# Fitting a nanobody to an acyl carrier protein from Rothia

The surface this nanobody covers is a mostly helical patch on an acyl carrier protein from Rothia. Phenylalanines and other nonpolar side chains make up much of it, with a serine and some acidic residues alongside. Nothing here has been tested in an assay: the structures and all effects on binding are a model's predictions.

The target sequence: MSLDQLKELLASYLPQGSQDLDPFSSIFDAGLDSMGAFLLLDDLAAAGYQIEFTDFVAHPTLQFLREATA

The starting nanobody: QVQLQESGGGLVQAGGSLRLSCAASGGTAIILALAWFRQAPGKAREFAAGIEWSDGSTDYEDSVKGRFTISRDNAKNTMYLQMNSLKPEDTAVYYCAAMAKYYDDDEDRERYSIYWGKGTQVTVSS

Structure prediction before any mutation:
Amino acid sequence: MSLDQLKELLASYLPQGSQDLDPFSSIFDAGLDSMGAFLLLDDLAAAGYQIEFTDFVAHPTLQFLREATA
Amino acid sequence: QVQLQESGGGLVQAGGSLRLSCAASGGTAIILALAWFRQAPGKAREFAAGIEWSDGSTDYEDSVKGRFTISRDNAKNTMYLQMNSLKPEDTAVYYCAAMAKYYDDDEDRERYSIYWGKGTQVTVSS
């Protein structure tokens, strides 16, 4: 998935939206909580991308998600 | 590690109410969030309502806001869904889901997993 597609997916899970997200900064620092992370990974699973939750917590960035969904 | 037991589903007429329960048990896992998902016939599973365990904040899918209320009993690791003003469109299997963390002794680190219940059928007749 592109960075723009990932930002669109994340926008509803972040208090300030996703437009200013740096690809290498922590999405948790942008306000993603446990429920938001749960919903994000469930959305990605529905799209056919299986991401280990532990791996996302270790690398909570748009760059990691782009690589995991390539 | 975590086992989830749903209850409270059934058949109800439109405009009626049901209360679902989800009890979480098992292991040394720490619950981070609990949620209700639903799957209507021929549709993908979708989020309905959820609760962040740390601060009790709640979130609702737009079509259920104002009609559904999620609540919890922290001491029992149990979540409830009060469903009011039910519509035929609410007909679905309702699944309890949990995000939890646990310490993996073999890998000497925390791990995170999502656990799913078996589901409970809710049918709303017109």

Residues are numbered sequentially along each chain, without an antibody numbering scheme. At the start, the binder's A33 and A35 in CDR1 and E52 in CDR2 gather around the target's S34 and M35. The framework residues F37, R45 and F47 cover the stretch from the target's F38 to D42, while CDR3 lies across its F38, F53, T54 and V57.

Every mutation is in the binder. Each variant is made from the working design, the best so far, and compared with it.

## The rim and the middle of the binding face

What happens when D59S removes a negative charge from CDR2? The variant ranks about the same, and the working design keeps D59. The aspartate only grazes the target's L39, and the serine only grazes M35. Neither is much engaged, which probably explains why the charge matters so little.

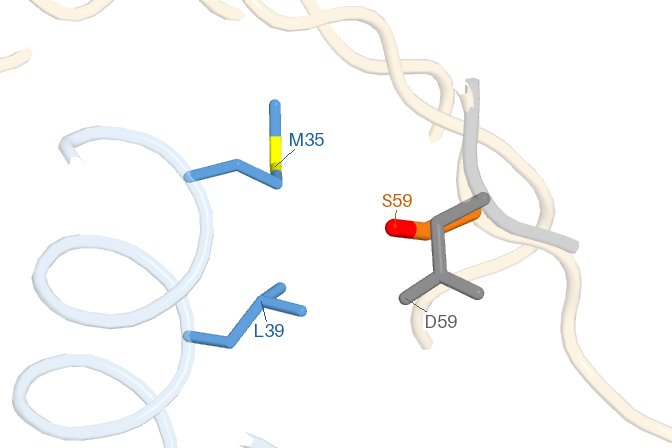
D59S near the target's M35 and L39, with the old side chain in gray, the new one in orange and target residues in blue. These views use one predicted model apiece and draw its polar contacts as dashes; the text follows the consensus of the predictions, so the two can differ.

How does A97S, at the base of CDR3, fare? The ranking hardly moves, so A97 stays. Alanine and serine both rest against the target's F38. Serine adds only a hydroxyl, which this spot seems to accommodate without any evident use for it.

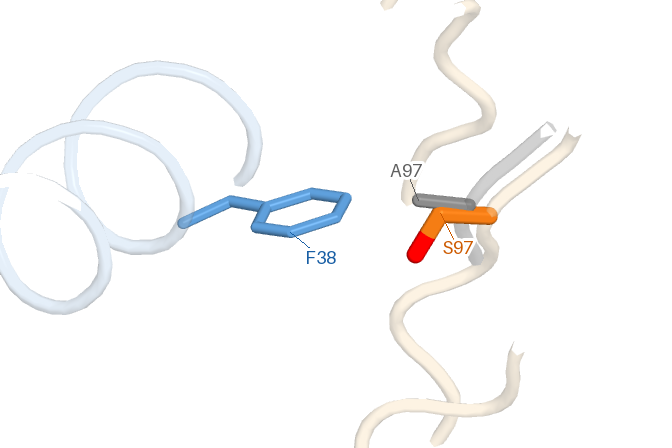
A97S beside the target's F38.

## Around the target's S34

What does reversing a charge in CDR2 with E52K do? This variant ranks lower and is set aside. The binder's E52 sits close to the target's D33, a pairing of like charges that lysine might seem to improve. But the glutamate also forms hydrogen bonds with the target's S34 and with the backbone of S34 and M35. Lysine cannot accept such bonds, and with it the model finds no reliable binding pose. The hydrogen bonds are apparently worth more than the repulsion costs.

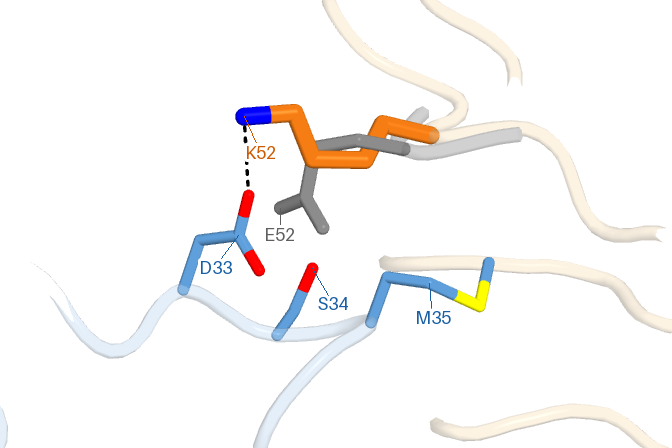
E52K with the target's D33, S34 and M35.

What comes of removing a methyl group from CDR1 with A33G? The variant ranks far higher and becomes the working design. Alanine lies against the target's S34 and M35, whereas glycine only brushes S34 and F38, and the nanobody settles into a shifted pose. The backbone of the binder's L32 now makes a hydrogen bond to S34. Its A35 moves from the target's M35 to F38, and its F37 leaves D42 and gains F53. The binder's E52 stops packing against S34 but keeps its hydrogen bonds.

The likely lesson is that a side chain can make contacts and still be in the way. Without the methyl group, CDR1 may have the room or the flexibility to bring its backbone up to the target.

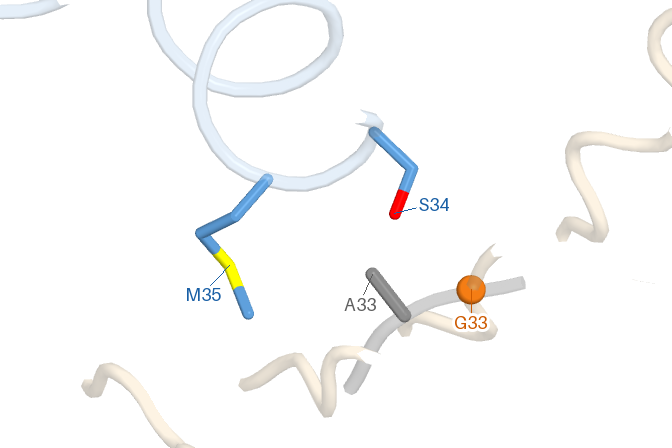
A33G next to the target's S34 and M35.

## CDR3 and the aromatic patch

Does it matter if D106E lengthens an acidic side chain in CDR3? The ranking is essentially unchanged, and D106 remains. Neither residue makes a lasting contact with the target, and the charge is the same, so the interface has little to respond to.

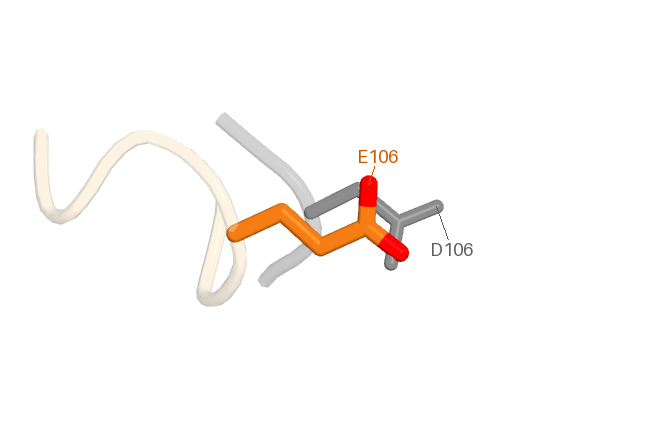
D106E, with no target residue close enough to be drawn.

Further along the loop, what is the effect of S113Y? It ranks far lower and is dropped. The serine just reaches the target's V57, and with tyrosine there the complex cannot be placed with confidence. A large ring may crowd the interface or disturb the loop, though no contacts are available to confirm either. A light contact does not necessarily mean there is space to fill.

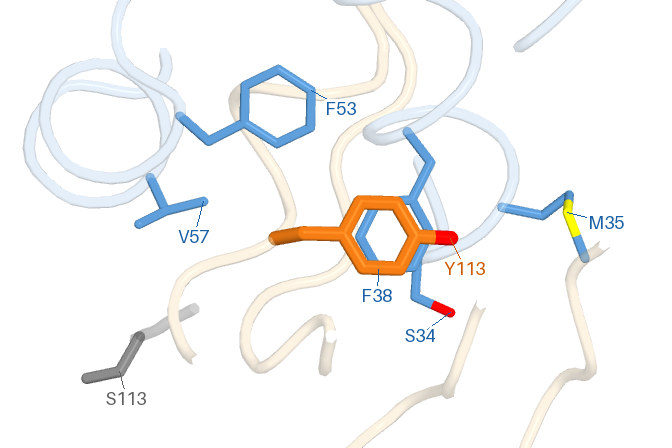
S113Y laid onto the working design's pose, with the target's S34, M35, F38, F53 and V57.

And the reverse exchange next door, Y112S? This too ranks far lower, so the tyrosine stays. In the shifted pose, the binder's Y112 lies against the target's F28. Serine gives up that contact and makes only a glancing one with V57, while the binder's A97 loses its packing against F38. Position 112 seems to need enough side chain to reach F28, and it may help seat the rest of CDR3.

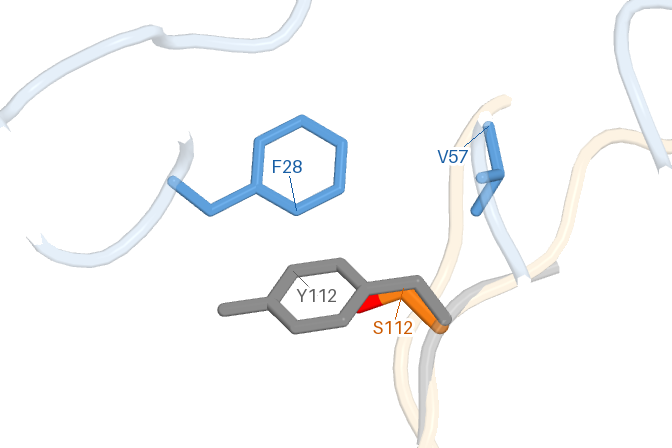
Y112S with the target's F28 and V57.

How does the design take M99F, which puts another ring into CDR3? The variant ranks lower, and methionine is retained. Both side chains touch the target's F28, S34, A37 and F38, so the visible losses lie elsewhere: the binder's L32 no longer bonds to S34, and its F37 comes away from F53. Methionine can bend to fit its surroundings, whereas a broad, rigid ring may nudge the two proteins out of their preferred fit.

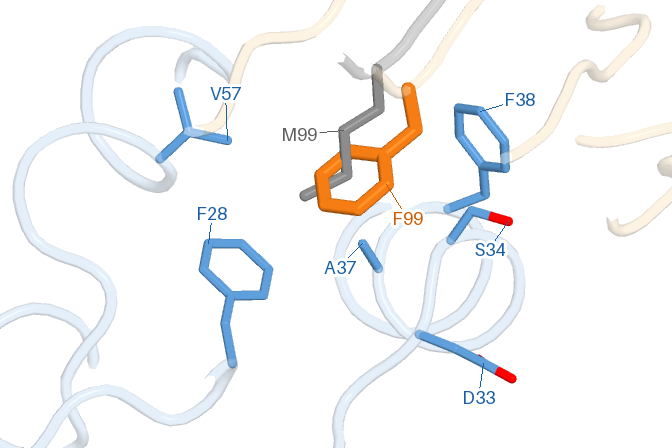
M99F among the target's F28, D33, S34, A37, F38 and V57.

## CDR1 and CDR2 against the central helix

What if E52L makes this CDR2 position nonpolar? The result ranks far lower and is not kept. Leucine ends the repulsion with the target's D33, but its side chain cannot form the glutamate's hydrogen bonds to S34 and M35, and no dependable pose emerges. These target residues lie at the start of a helix, where exposed backbone NH groups commonly welcome a carboxylate. That would explain why neither lysine nor leucine can stand in.

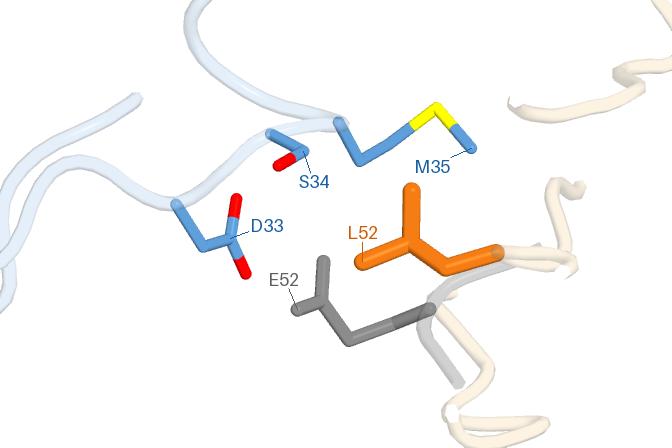
E52L with the target's D33, S34 and M35.

Does moving a side-chain branch in CDR1, with L32I, change anything? The two designs rank about level, and L32 stays. Isoleucine preserves the backbone hydrogen bond to the target's S34 and adds some packing against it, to no clear benefit. Because the bond comes from the main chain, either residue can supply it.

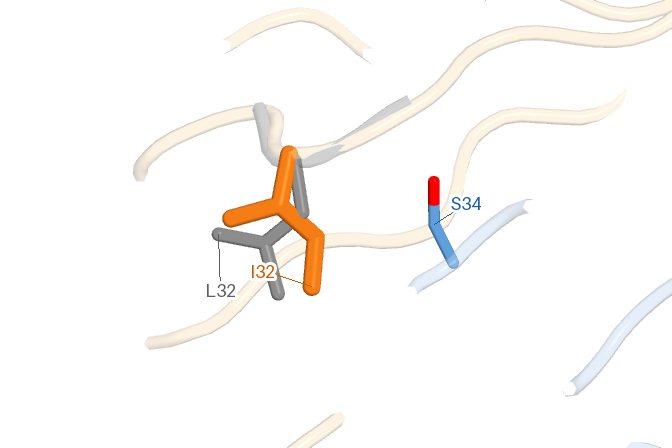
L32I beside the target's S34.

What follows when L34G removes a whole side chain from the same loop? The ranking holds about steady, and the working design keeps its leucine. With either residue, the binder's position 34 makes only marginal contact with the target's F38. The side chain appears to contribute little to the interface, and this glycine does not repeat the gain seen at position 33.

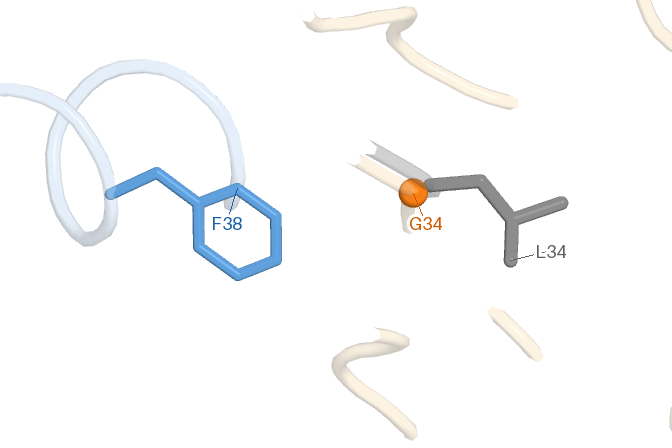
L34G near the target's F38.

One residue along, how does A35Y turn out? It ranks far lower and is discarded. The binder's A35 sits directly against the target's F38, and with tyrosine the model cannot settle on a pose. Aromatic rings often pair well, but only when there is room. A space that a methyl group already spans is probably too tight.

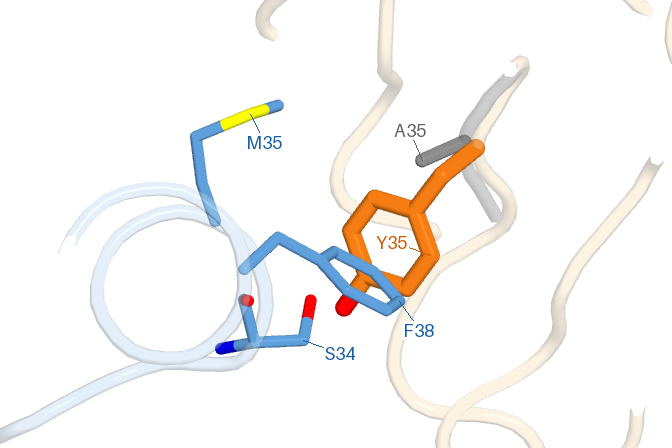
A35Y laid onto the working design's pose, with the target's S34, M35 and F38.

What does G33L do in CDR1? The variant ranks lower, so glycine stays. Leucine makes fuller contact than glycine, lying against the target's S34, M35 and F38, but the pose shifts. The binder's M99 and Y112 return to the target's F53, and Y112 regains a backbone hydrogen bond to T54, all features of the starting design. Meanwhile the contacts gained with glycine disappear: the binder's L32 with S34, its A35 with F38 and its F37 with F53. The side chain appears to push the nanobody back toward its earlier, less favored arrangement.

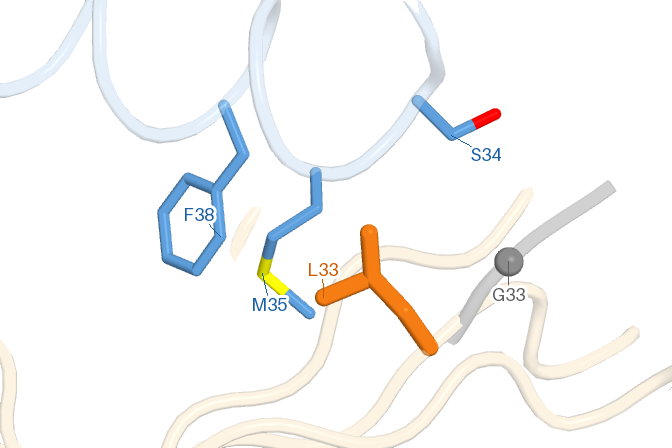
G33L with the target's S34, M35 and F38.

Back in CDR2, what about trimming the side chain with E52A? This ranks far lower, and the glutamate is kept. Alanine scarcely reaches the target's S34 and M35, and the hydrogen bonds are gone. Since alanine is too small to crowd anything, the simplest reading of all the substitutions here is that the binder needs what the carboxylate provides.

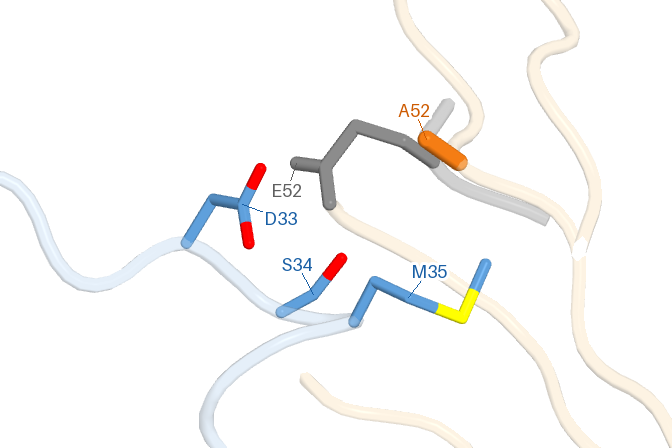
E52A with the target's D33, S34 and M35.

## The loops flanking the target's F28 and S34

How do G33A in CDR1 and E110L in CDR3 perform together? The pair ranks lower, and neither is carried forward. Alanine presses on the target's S34 again, the binder's L32 loses its hydrogen bond there, and its M99 loses contact with F28. Position 110 has no consistent target contact as glutamate or leucine. The earlier direct comparison of alanine with glycine makes G33A the likelier cause, while the effect of E110L alone is unknown.

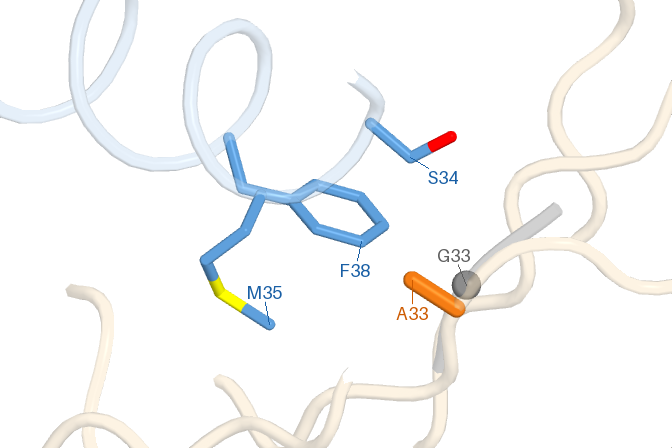
G33A with the target's S34, M35 and F38.

What about pairing G33H in CDR1 with Y112F in CDR3? This combination ranks far lower and is left behind. No trustworthy pose is found to compare with the working design, in which glycine skims the target's S34 and F38 and tyrosine meets F28. Trouble from histidine would fit the other results at position 33, but the loss of the tyrosine hydroxyl could also matter. The two effects cannot be separated.

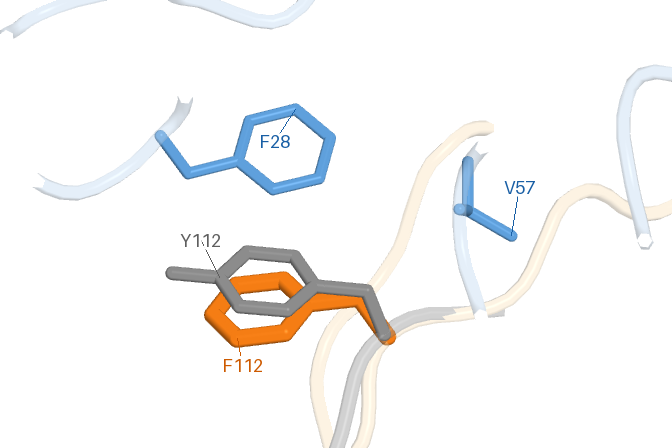
Y112F laid onto the working design's pose, with the target's F28 and V57.

How does a different ring in CDR3, Y112H, compare? It ranks higher, and this variant is now the working design. Histidine keeps the contact with the target's F28 and also packs against V57. Its compact ring plausibly fits between the two better than tyrosine does, while still offering the flat surface that serine lacks.

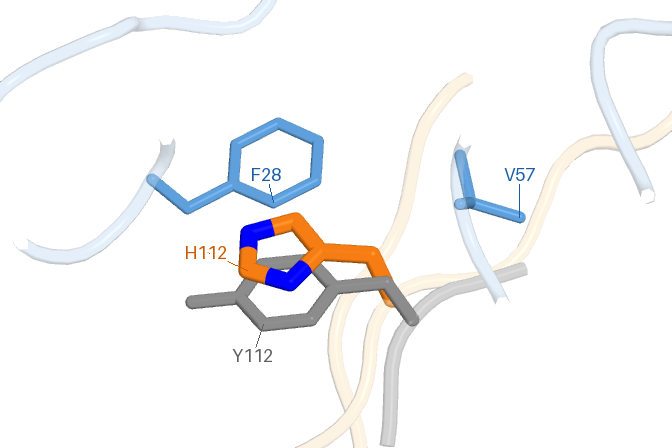
Y112H with the target's F28 and V57.

What happens with M99L in the same loop? The variant ranks much like the working design, which keeps M99. Leucine maintains the contacts with the target's F28, S34 and F38, and loses the one with A37 at no clear cost. Set beside the phenylalanine result, this suggests that the site suits a medium-sized nonpolar chain better than a bulky ring.

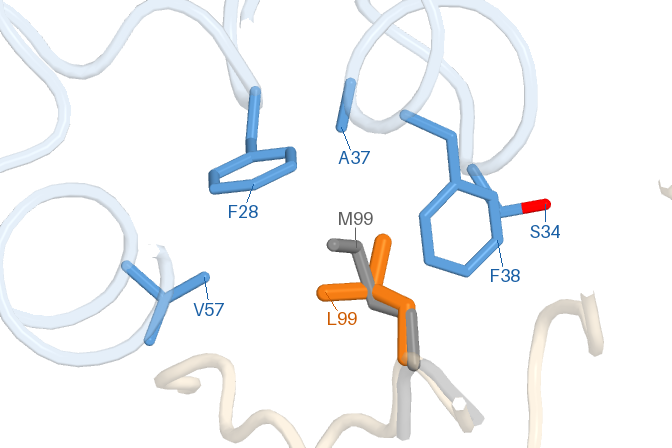
M99L among the target's F28, S34, A37, F38 and V57.

What do A29D in CDR1 and W53V in CDR2 do together? The variant ranks higher, and both mutations enter the working design. Neither binder position touches the target consistently, before or after, so the contacts do not explain the gain. An effect on loop shape is possible, but neither mutation can be given the credit alone.

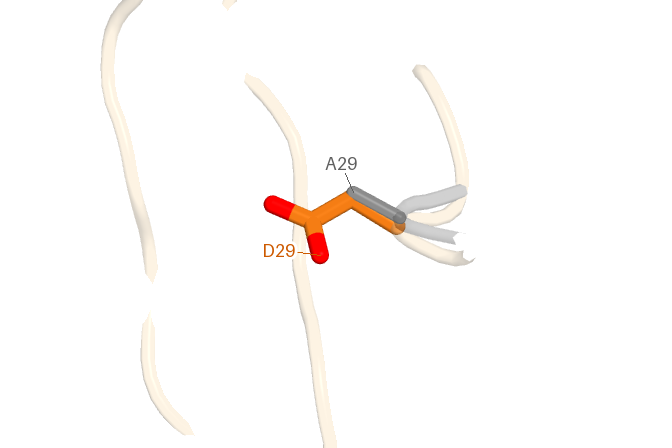
A29D, with no target residue close enough to be drawn.

## What this surface wants from a binder

The best design overall carries A29D, A33G, W53V and Y112H. It ranks far higher than the starting nanobody, and its interface is predicted with confidence.

Its sequence: QVQLQESGGGLVQAGGSLRLSCAASGGTDIILGLAWFRQAPGKAREFAAGIEVSDGSTDYEDSVKGRFTISRDNAKNTMYLQMNSLKPEDTAVYYCAAMAKYYDDDEDRERHSIYWGKGTQVTVSS

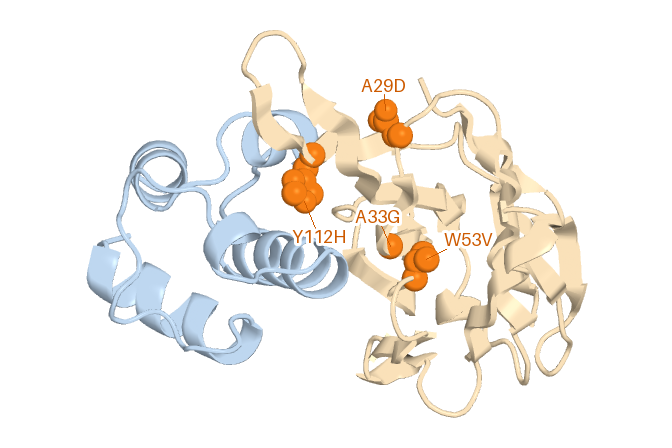
The whole final complex, with the target in pale blue, the binder in pale orange and the side chains that differ from the start as orange spheres.

At the target's S34 and M35, the predictions favor a close fit built on hydrogen bonds. The binder's E52 supplies a carboxylate, preferred over lysine, leucine and alanine despite the nearby target D33. Glycine is favored at binder position 33, and in the final model the backbones of both L32 and G33 bond to S34.

Around the target's F38, they favor nonpolar packing with small residues at the closest points: alanine at binder position 35, and alanine or serine at 97. The binder's F37 and I114 span the target's F38 and F53, its W116 meets F53, and its F47 covers M35, F38, L39 and D42, although none of these four was varied. Toward the target's F28, the preferred side chains are methionine or leucine at binder position 99 and a compact histidine ring at 112, which also reaches V57.

The predictions argue against giving up the binder's E52, adding a side chain at 33, cutting 112 down to serine, or placing large rings at 35, 99 or 113. On this surface, they favor side chains that leave room for the polar contacts at the target's S34 while covering its phenylalanines.